# Reshaping a minibinder for a pseudouridine synthase-like domain

Our target is a pseudouridine synthase RsuA/RluA-like domain-containing protein, and the sequence may cover just one domain of it.

Here is the target: MFREQRGDKRYLALVPGIWKEKSLQVTLPLYKYLTPEGERRVRIAKGRDLQSPEVKPAETHFRLKQQYPGYALVEARLKTGRTHQIRVHLAALGYPIIGDDKYGDFALNKSLATSRRLERMFLHAVSMRCKHPVSGDPLAIEAPLPDALASFLHAIESDKP

And here is the starting binder, 93 residues long: SRRLSPEDERLLRALARDAARRVSEEEGGLSEEEIEELVEEALRFLKSPDGDFIGDTFLEMYKNAPPSEREQYKRAFEEFLRQFHEFYRRAKR

Co-folded model of the target and the binder:
Amino acid sequence: MFREQRGDKRYLALVPGIWKEKSLQVTLPLYKYLTPEGERRVRIAKGRDLQSPEVKPAETHFRLKQQYPGYALVEARLKTGRTHQIRVHLAALGYPIIGDDKYGDFALNKSLATSRRLERMFLHAVSMRCKHPVSGDPLAIEAPLPDALASFLHAIESDKP
Amino acid sequence: SRRLSPEDERLLRALARDAARRVSEEEGGLSEEEIEELVEEALRFLKSPDGDFIGDTFLEMYKNAPPSEREQYKRAFEEFLRQFHEFYRRAKR
């Protein structure tokens, strides 16, 4: 029985490389686990994971917003809100989020922290939409990119292929 | 849906009250009683299964933002509350 009928969340994420499709739907289920060091993590559920109650269905829709030299800005629309859902789905596609300290490209992140002063994950909730509980009219919280992330985009916009 | 901690609930309520007062300034003066009604109705929704993803995500964004960027989140929440109030006003007709 479906439980995710509340509305949607939209995020902007920046990933390295060239995004090959205008839109992409990912429905890979997620599995929460502990590392040997005791840290909570999430992965795409596989094999015996699928028998665990820790497996949760997940659905993320990605759309290319803008291709930069060497980076793609994508919008992620969520029908579910699982822990680390966007981060794990993007990493599984081969597009680890810039600045992601758990699922990202750590060498690239270290380089960008030094060269372009990006020291946070480029993942931002840009809108959360629902319907008013009585009228059914649309409601939303919409937030623009923080200055640090917007400045990073401006800096890479002038890069050349 | 998750229950808010007492600290998170106090923060959300304070932000909602601040937003409601700003809406009052723009929409033609709500009484203190009307401001509290708007705050309580908004919090009831934001804590409900239909709205808790918004409340939770907004708090996460606000709490993790550097102080210099918190005002933009307050303005986004103010606009949400204005949308919420506009319906409340229409429903009373």

The site is mostly strands and loops. One patch runs from target R6 to K9. Another takes in H124 and A125, then stretches from M128 to D147. Together they offer greasy side chains such as M128, L139 and I141, exposed backbone, and charges such as R6 and D137. The binder meets them mainly with its third and fourth helices, along with F45 from its second.

Every structure and outcome here is computed by comparing predicted complexes, and none is measured. At each step, we compare a mutant with the best design so far, which we call the reference.

## Step 1: T57S+F84L

Probably, T57S+F84L leaves the binder holding the target about as tightly, going by the prediction. On the third helix, S57 still rests against target K9 and M128, but loses threonine's hydrogen bond to K9. On the fourth, L84 only grazes target H132 and L139, where phenylalanine packed. New contacts with target P133 and R129 may compensate. We keep the starting design.

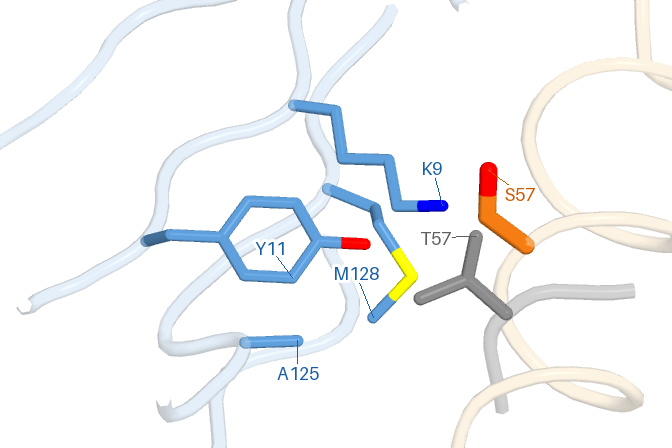
T57S beside target K9, Y11, A125 and M128, with the old side chain gray, the new one orange and target residues blue. Each close-up shows one of several predicted models, with close polar atoms joined by dashes; the discussion ignores those that don't recur across predictions.

## Step 2: F84V

In this model, F84V appears to leave the binder no better or worse at binding. Valine is too short to reach target H132 and only brushes L139. Taken with the leucine result, this suggests that the starting design depends little on a ring here. The reference stays.

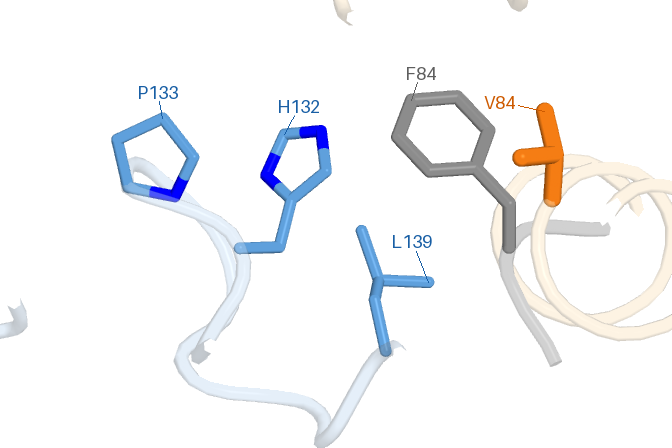
F84V with target H132, P133 and L139.

## Step 3: S1G+F87Y

The S1G+F87Y form is predicted to grip the target about as tightly. Binder position 1 makes no lasting contact either way. Late in the fourth helix, Y87 keeps the packing on target H132 and S135, lets go of V134, and finds no partner for its hydroxyl. Neither mutation is kept.

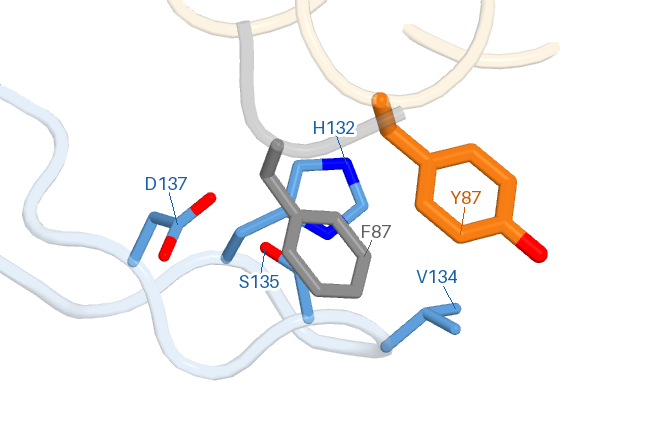
F87Y with target H132, V134, S135 and D137.

## Step 4: F87G

F87G comes with a predicted gain in affinity. The ring that lay on target H132, V134 and S135 is gone, and glycine makes only glancing contact. But look at its neighbours. Binder F84 gains a backbone hydrogen bond to target H132 and packs on P133, while binder Y88 settles against H132. Glycine usually costs a helix some stability, but here the extra room may let the helix approach the target's loop. F87G enters the reference.

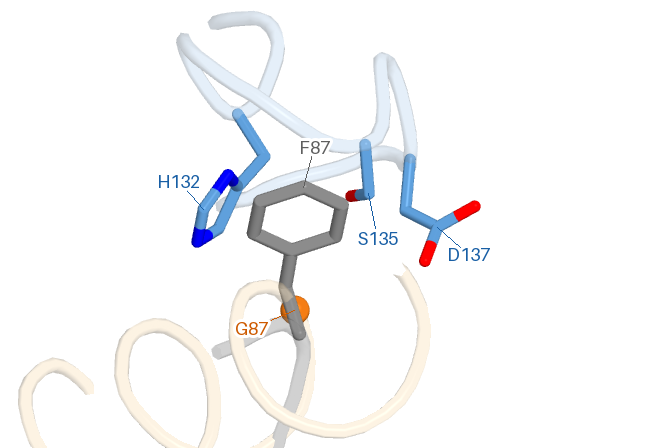
F87G with target H132, S135 and D137, the old binder overlaid on the new pose.

## Step 5: Q83H

With Q83H, the modelled binder appears to bind just as tightly. This fourth-helix glutamine packs on target L139 and hydrogen bonds to the backbone of A140. Histidine loses that bond and skims H132 and L139. Binder F80 picks up contact with A140, perhaps offsetting the loss. We keep Q83.

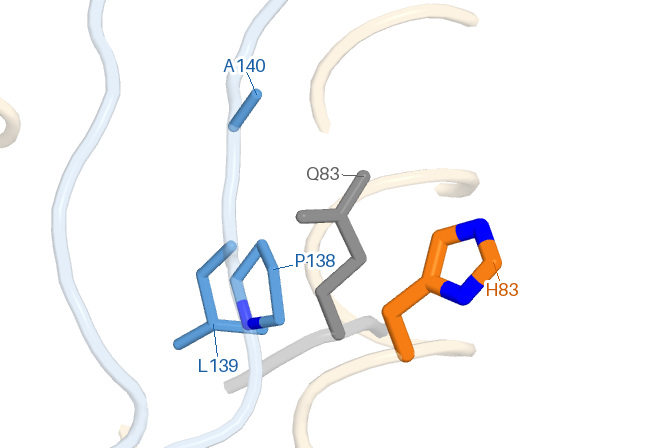
Q83H with target P138, L139 and A140.

## Step 6: F53Y

Were the binder to take on F53Y, we would expect little change in binding. On the third helix, F53 leans on target K9. Tyrosine leans on G7 instead and hydrogen bonds to the backbone of target G7 and R129. Those groups must shed water to pair up, which may be why the new bonds bring no clear gain. F53 stays.

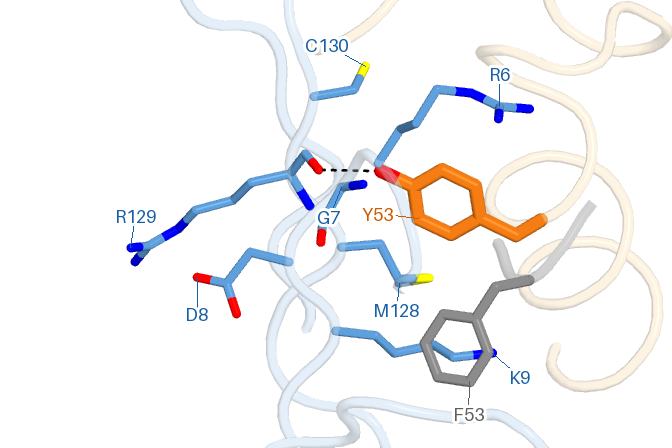
F53Y with target R6 to K9 and M128 to C130.

## Step 7: A91P

A91P probably leaves predicted binding where it was. Alanine touches target V134 and S135, whereas proline has no stable contact. Proline disrupts helices, but so near the binder's end there may be little to disturb. The reference is unchanged.

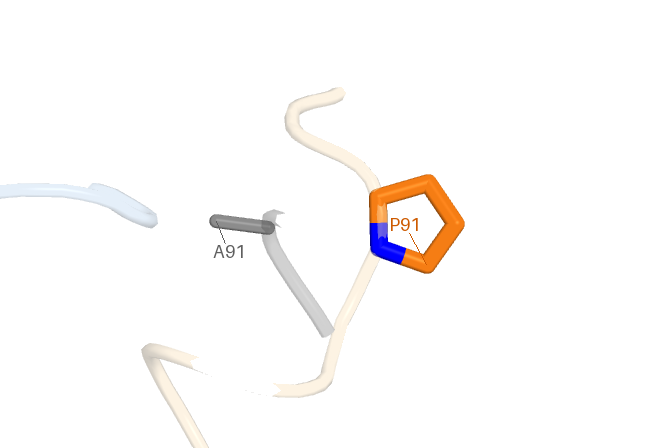
A91P, with the old binder overlaid on the new pose and no target residue near enough to draw.

## Step 8: Y88A

In this model, Y88A seems to make binding neither better nor worse. The fourth helix gives up a ring that packs on target H132 and V134, and A88 forms a backbone hydrogen bond to H132. A close backbone approach apparently serves as well as the ring does. We hold on to Y88.

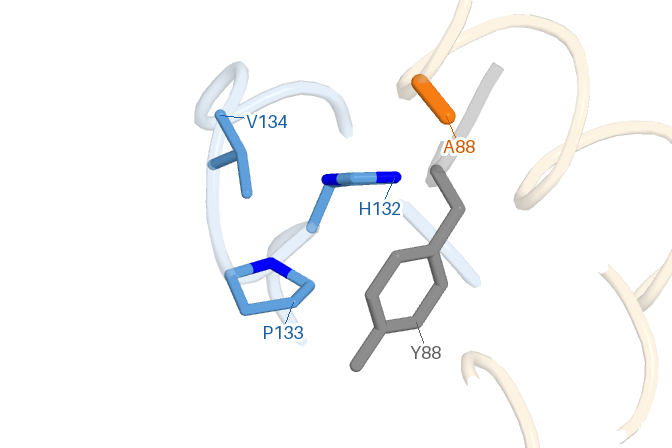
Y88A with target H132, P133 and V134.

## Step 9: M61H+Y88S

The M61H+Y88S form is predicted to grip the target more tightly. On the third helix, M61 packs on target L123 and H124. Histidine packs on H124 and A125 and adds a hydrogen bond to the A125 backbone. Meanwhile, S88 trades tyrosine's packing for hydrogen bonds to target H132, through both backbone and side chain. Binder E69 also shifts, from target R120 and P146 toward D147.

Both new residues seem to suit the polar groups they face, but we cannot divide the credit. Both are carried forward.

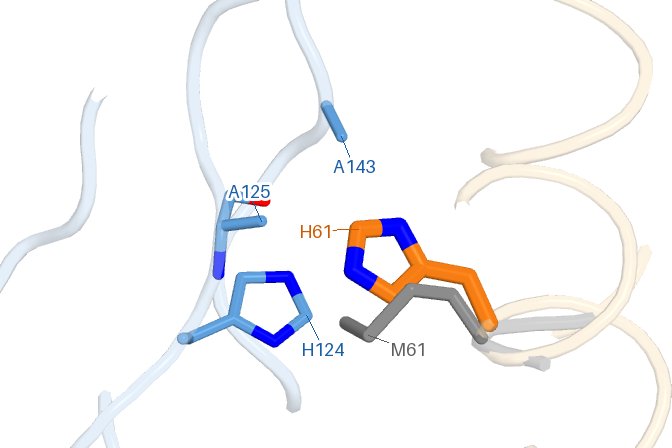
M61H with target H124, A125 and A143, the old binder overlaid on the new pose.

## Step 10: D50W

For D50W, the prediction flags a loss of affinity. In the loop before the third helix, D50 forms a salt bridge with target R6. Tryptophan can lie against that arginine but cannot balance its charge. Binder H61 also loses its hold on target H124 and A125, so the cost may reach beyond the salt bridge. D50 stays.

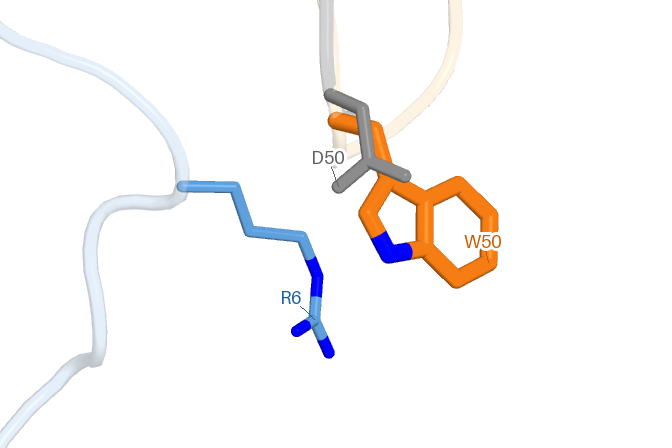
D50W with target R6.

## Step 11: F45H

With F45H, the modelled binder appears to bind far less tightly. From the second helix, F45 covers target C130 and P133. Histidine keeps P133 and even hydrogen bonds to the backbone of target K131, but it leaves C130. Binder F53 and H61 lose contacts too. The likely reading is that this nonpolar patch needs a large hydrophobic ring, which helps seat the neighbouring helix. We keep F45.

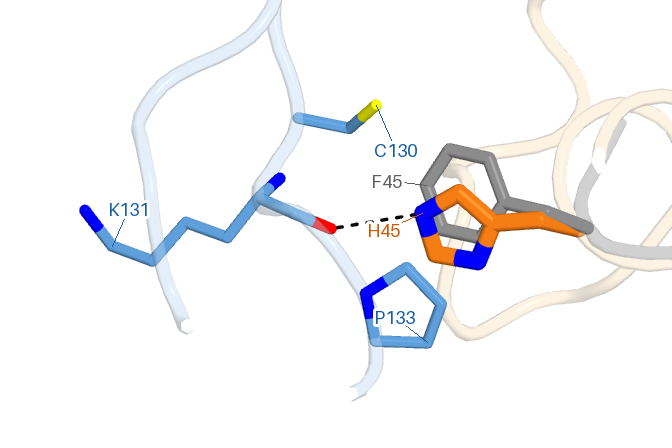
F45H with target C130, K131 and P133.

## Step 12: P49S

Were the binder to adopt P49S, predicted binding would stay about the same. This loop proline only brushes target R3 and R6. Serine hydrogen bonds to R6 through backbone and side chain, but a more flexible loop might cancel that benefit. The mutation is set aside.

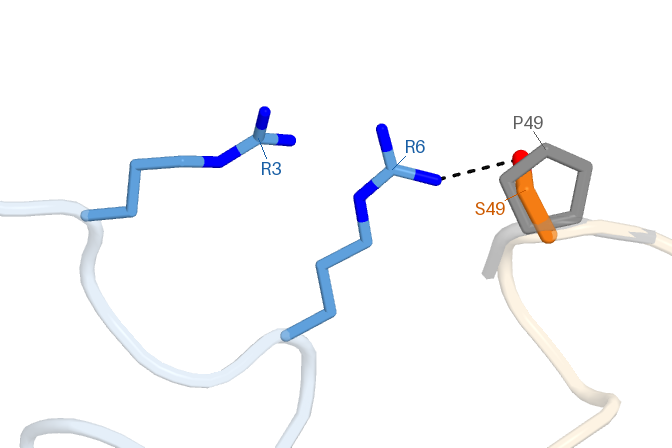
P49S with target R3 and R6.

## Step 13: T57L

Probably, T57L leaves the binder with a weaker predicted hold. Leucine packs on target A125 and M128 but loses both the packing and the hydrogen bond with K9. Recall that serine, alongside F84L, lost that bond without apparent cost. So the trouble may be leucine's bulk, or its leaving K9 altogether. T57 stays.

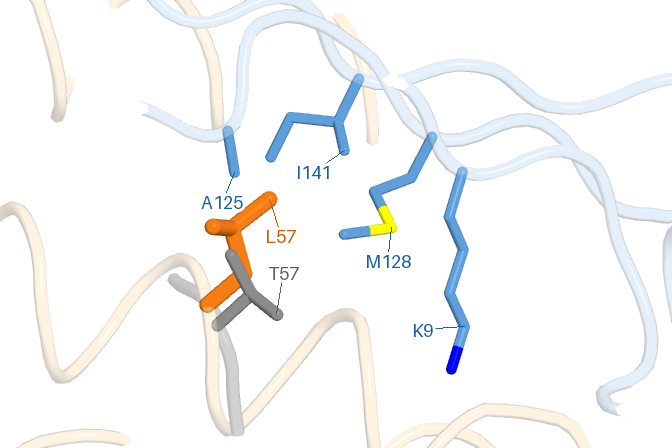
T57L with target K9, A125, M128 and I141.

## Step 14: Y73H+G87T

In this model, Y73H+G87T appears to leave the binder worse at binding. On the fourth helix, Y73 packs on target A143 and P144 and hydrogen bonds to the P144 backbone. The shorter histidine keeps only the P144 packing. T87 touches target H132 and D137, while binder F84 and S88 lose their backbone bonds to H132. That fits the idea that position 87 needs room, although either mutation could be responsible. We keep neither.

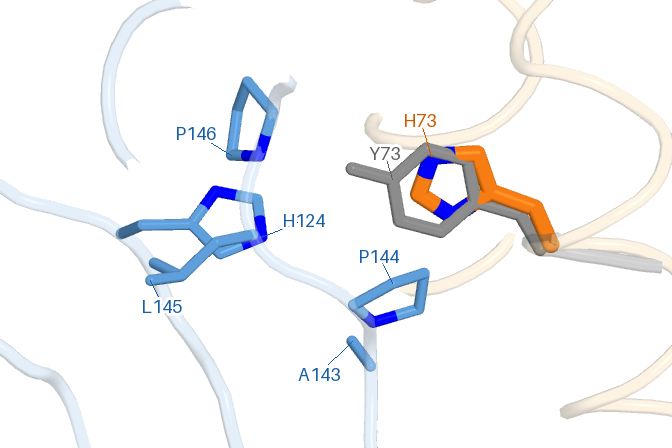
Y73H with target H124, A143, P144, L145 and P146.

## Step 15: Q72K

The Q72K form is expected to grip the target more tightly. This fourth-helix glutamine simply rests on target P144. Lysine keeps that contact, hydrogen bonds to the backbone of L145 and forms a salt bridge with D147. Binder E69 sits close to that same aspartate, so the positive charge may also ease repulsion between the acids. Q72K joins the reference.

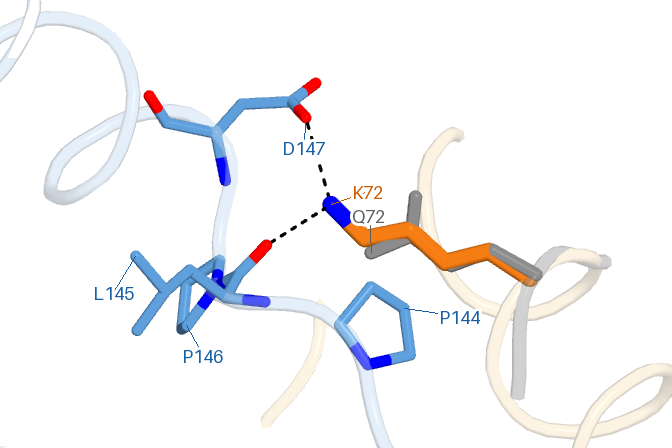
Q72K with target P144, L145, P146 and D147.

## Step 16: F45V

F45V is flagged for a large predicted loss of affinity. Valine touches target P133 but falls short of C130. The binder shifts on the target, its F53 leaving G7 and C130 and its I54 leaving M128. Valine is hydrophobic, so with the histidine result in mind, we infer that size matters here too. The reference stands.

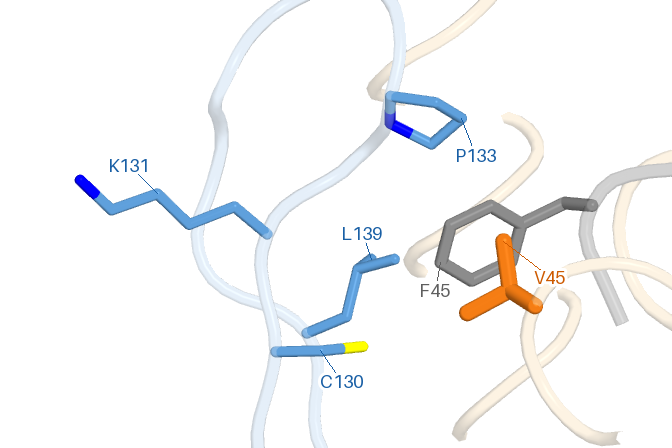
F45V with target C130, K131, P133 and L139.

## Step 17: Y73W

With Y73W, the binder is predicted to bind far less tightly. Tryptophan keeps target A143 but trades H124 and P144 for M128 and I141, giving up the hydrogen bond to the P144 backbone. Binder H61 again loses target H124 and A125. Both replacements for Y73 lack its bond to P144, which suggests that tyrosine's shape and hydroxyl suit this spot. Y73 stays.

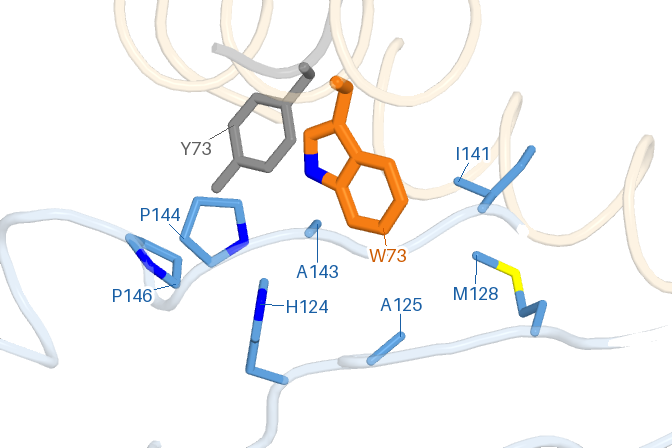
Y73W with target H124, A125, M128, I141, A143, P144 and P146.

## Step 18: F45A+F53M

Were the binder to take on F45A+F53M, the predicted result would be a large loss of binding. A45 touches only target P133. M53 lies along target G7, D8 and K9, abandoning the M128 and C130 contacts of F53. Both rings thus leave C130, and binder D50 loses its salt bridge with target R6. The other F45 replacements make that position a suspect, but we cannot isolate the effect of F53M. Neither is kept.

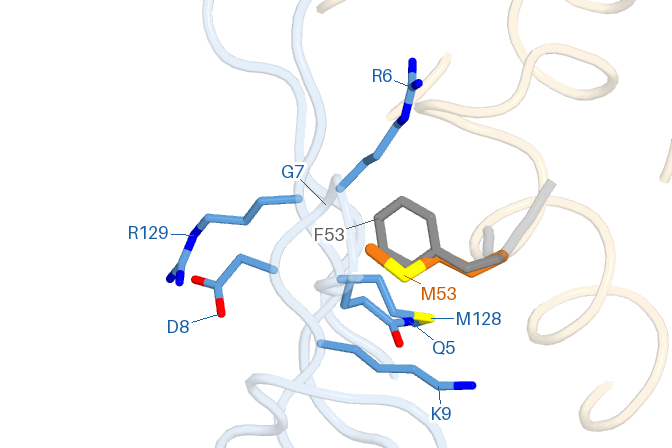
F53M with target Q5 to K9, M128 and R129.

## The design with M61H+Q72K+F87G+Y88S

Our best design is the reference from step 15. Its modelled interface is confident, and it is predicted to bind far better than the start.

Here is its sequence: SRRLSPEDERLLRALARDAARRVSEEEGGLSEEEIEELVEEALRFLKSPDGDFIGDTFLEHYKNAPPSEREKYKRAFEEFLRQFHEGSRRAKR

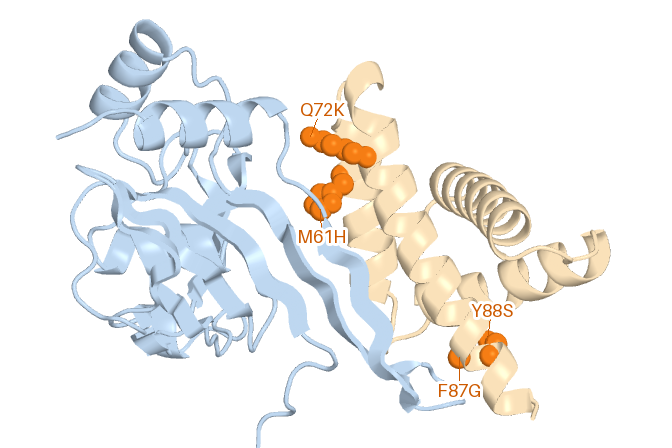
The whole final complex, with the target pale blue, the binder pale orange and side chains that differ from the start as orange spheres.

## What this target wants

The predictions favor a large hydrophobic ring at binder position 45, covering target C130 and P133, with an aromatic neighbour at 53. They favor tyrosine at 73, reaching the target's P144 backbone, and a small residue at 57, beside target K9 and M128. Binder F77 and F80 pack along the target strand carrying L139 and I141, though no step tests them.

Around that core, they favor matched charges: binder D50 for target R6, and binder K72 for target D147. Near target H132, they favor glycine at binder position 87, apparently to let the backbone come close. Binder H61 and S88, favored as a pair, supply hydrogen bonds to target A125 and H132. Binder positions 49, 83, 84 and 91 tolerate the replacements we tried.

In the binder, the predictions argue against shrinking F45 or making it polar, putting tryptophan at 50 or 73, placing leucine at 57, and probably refilling the space at 87. They also remind us that an added hydrogen bond need not improve predicted binding, so we should always check what happens to the neighbouring contacts.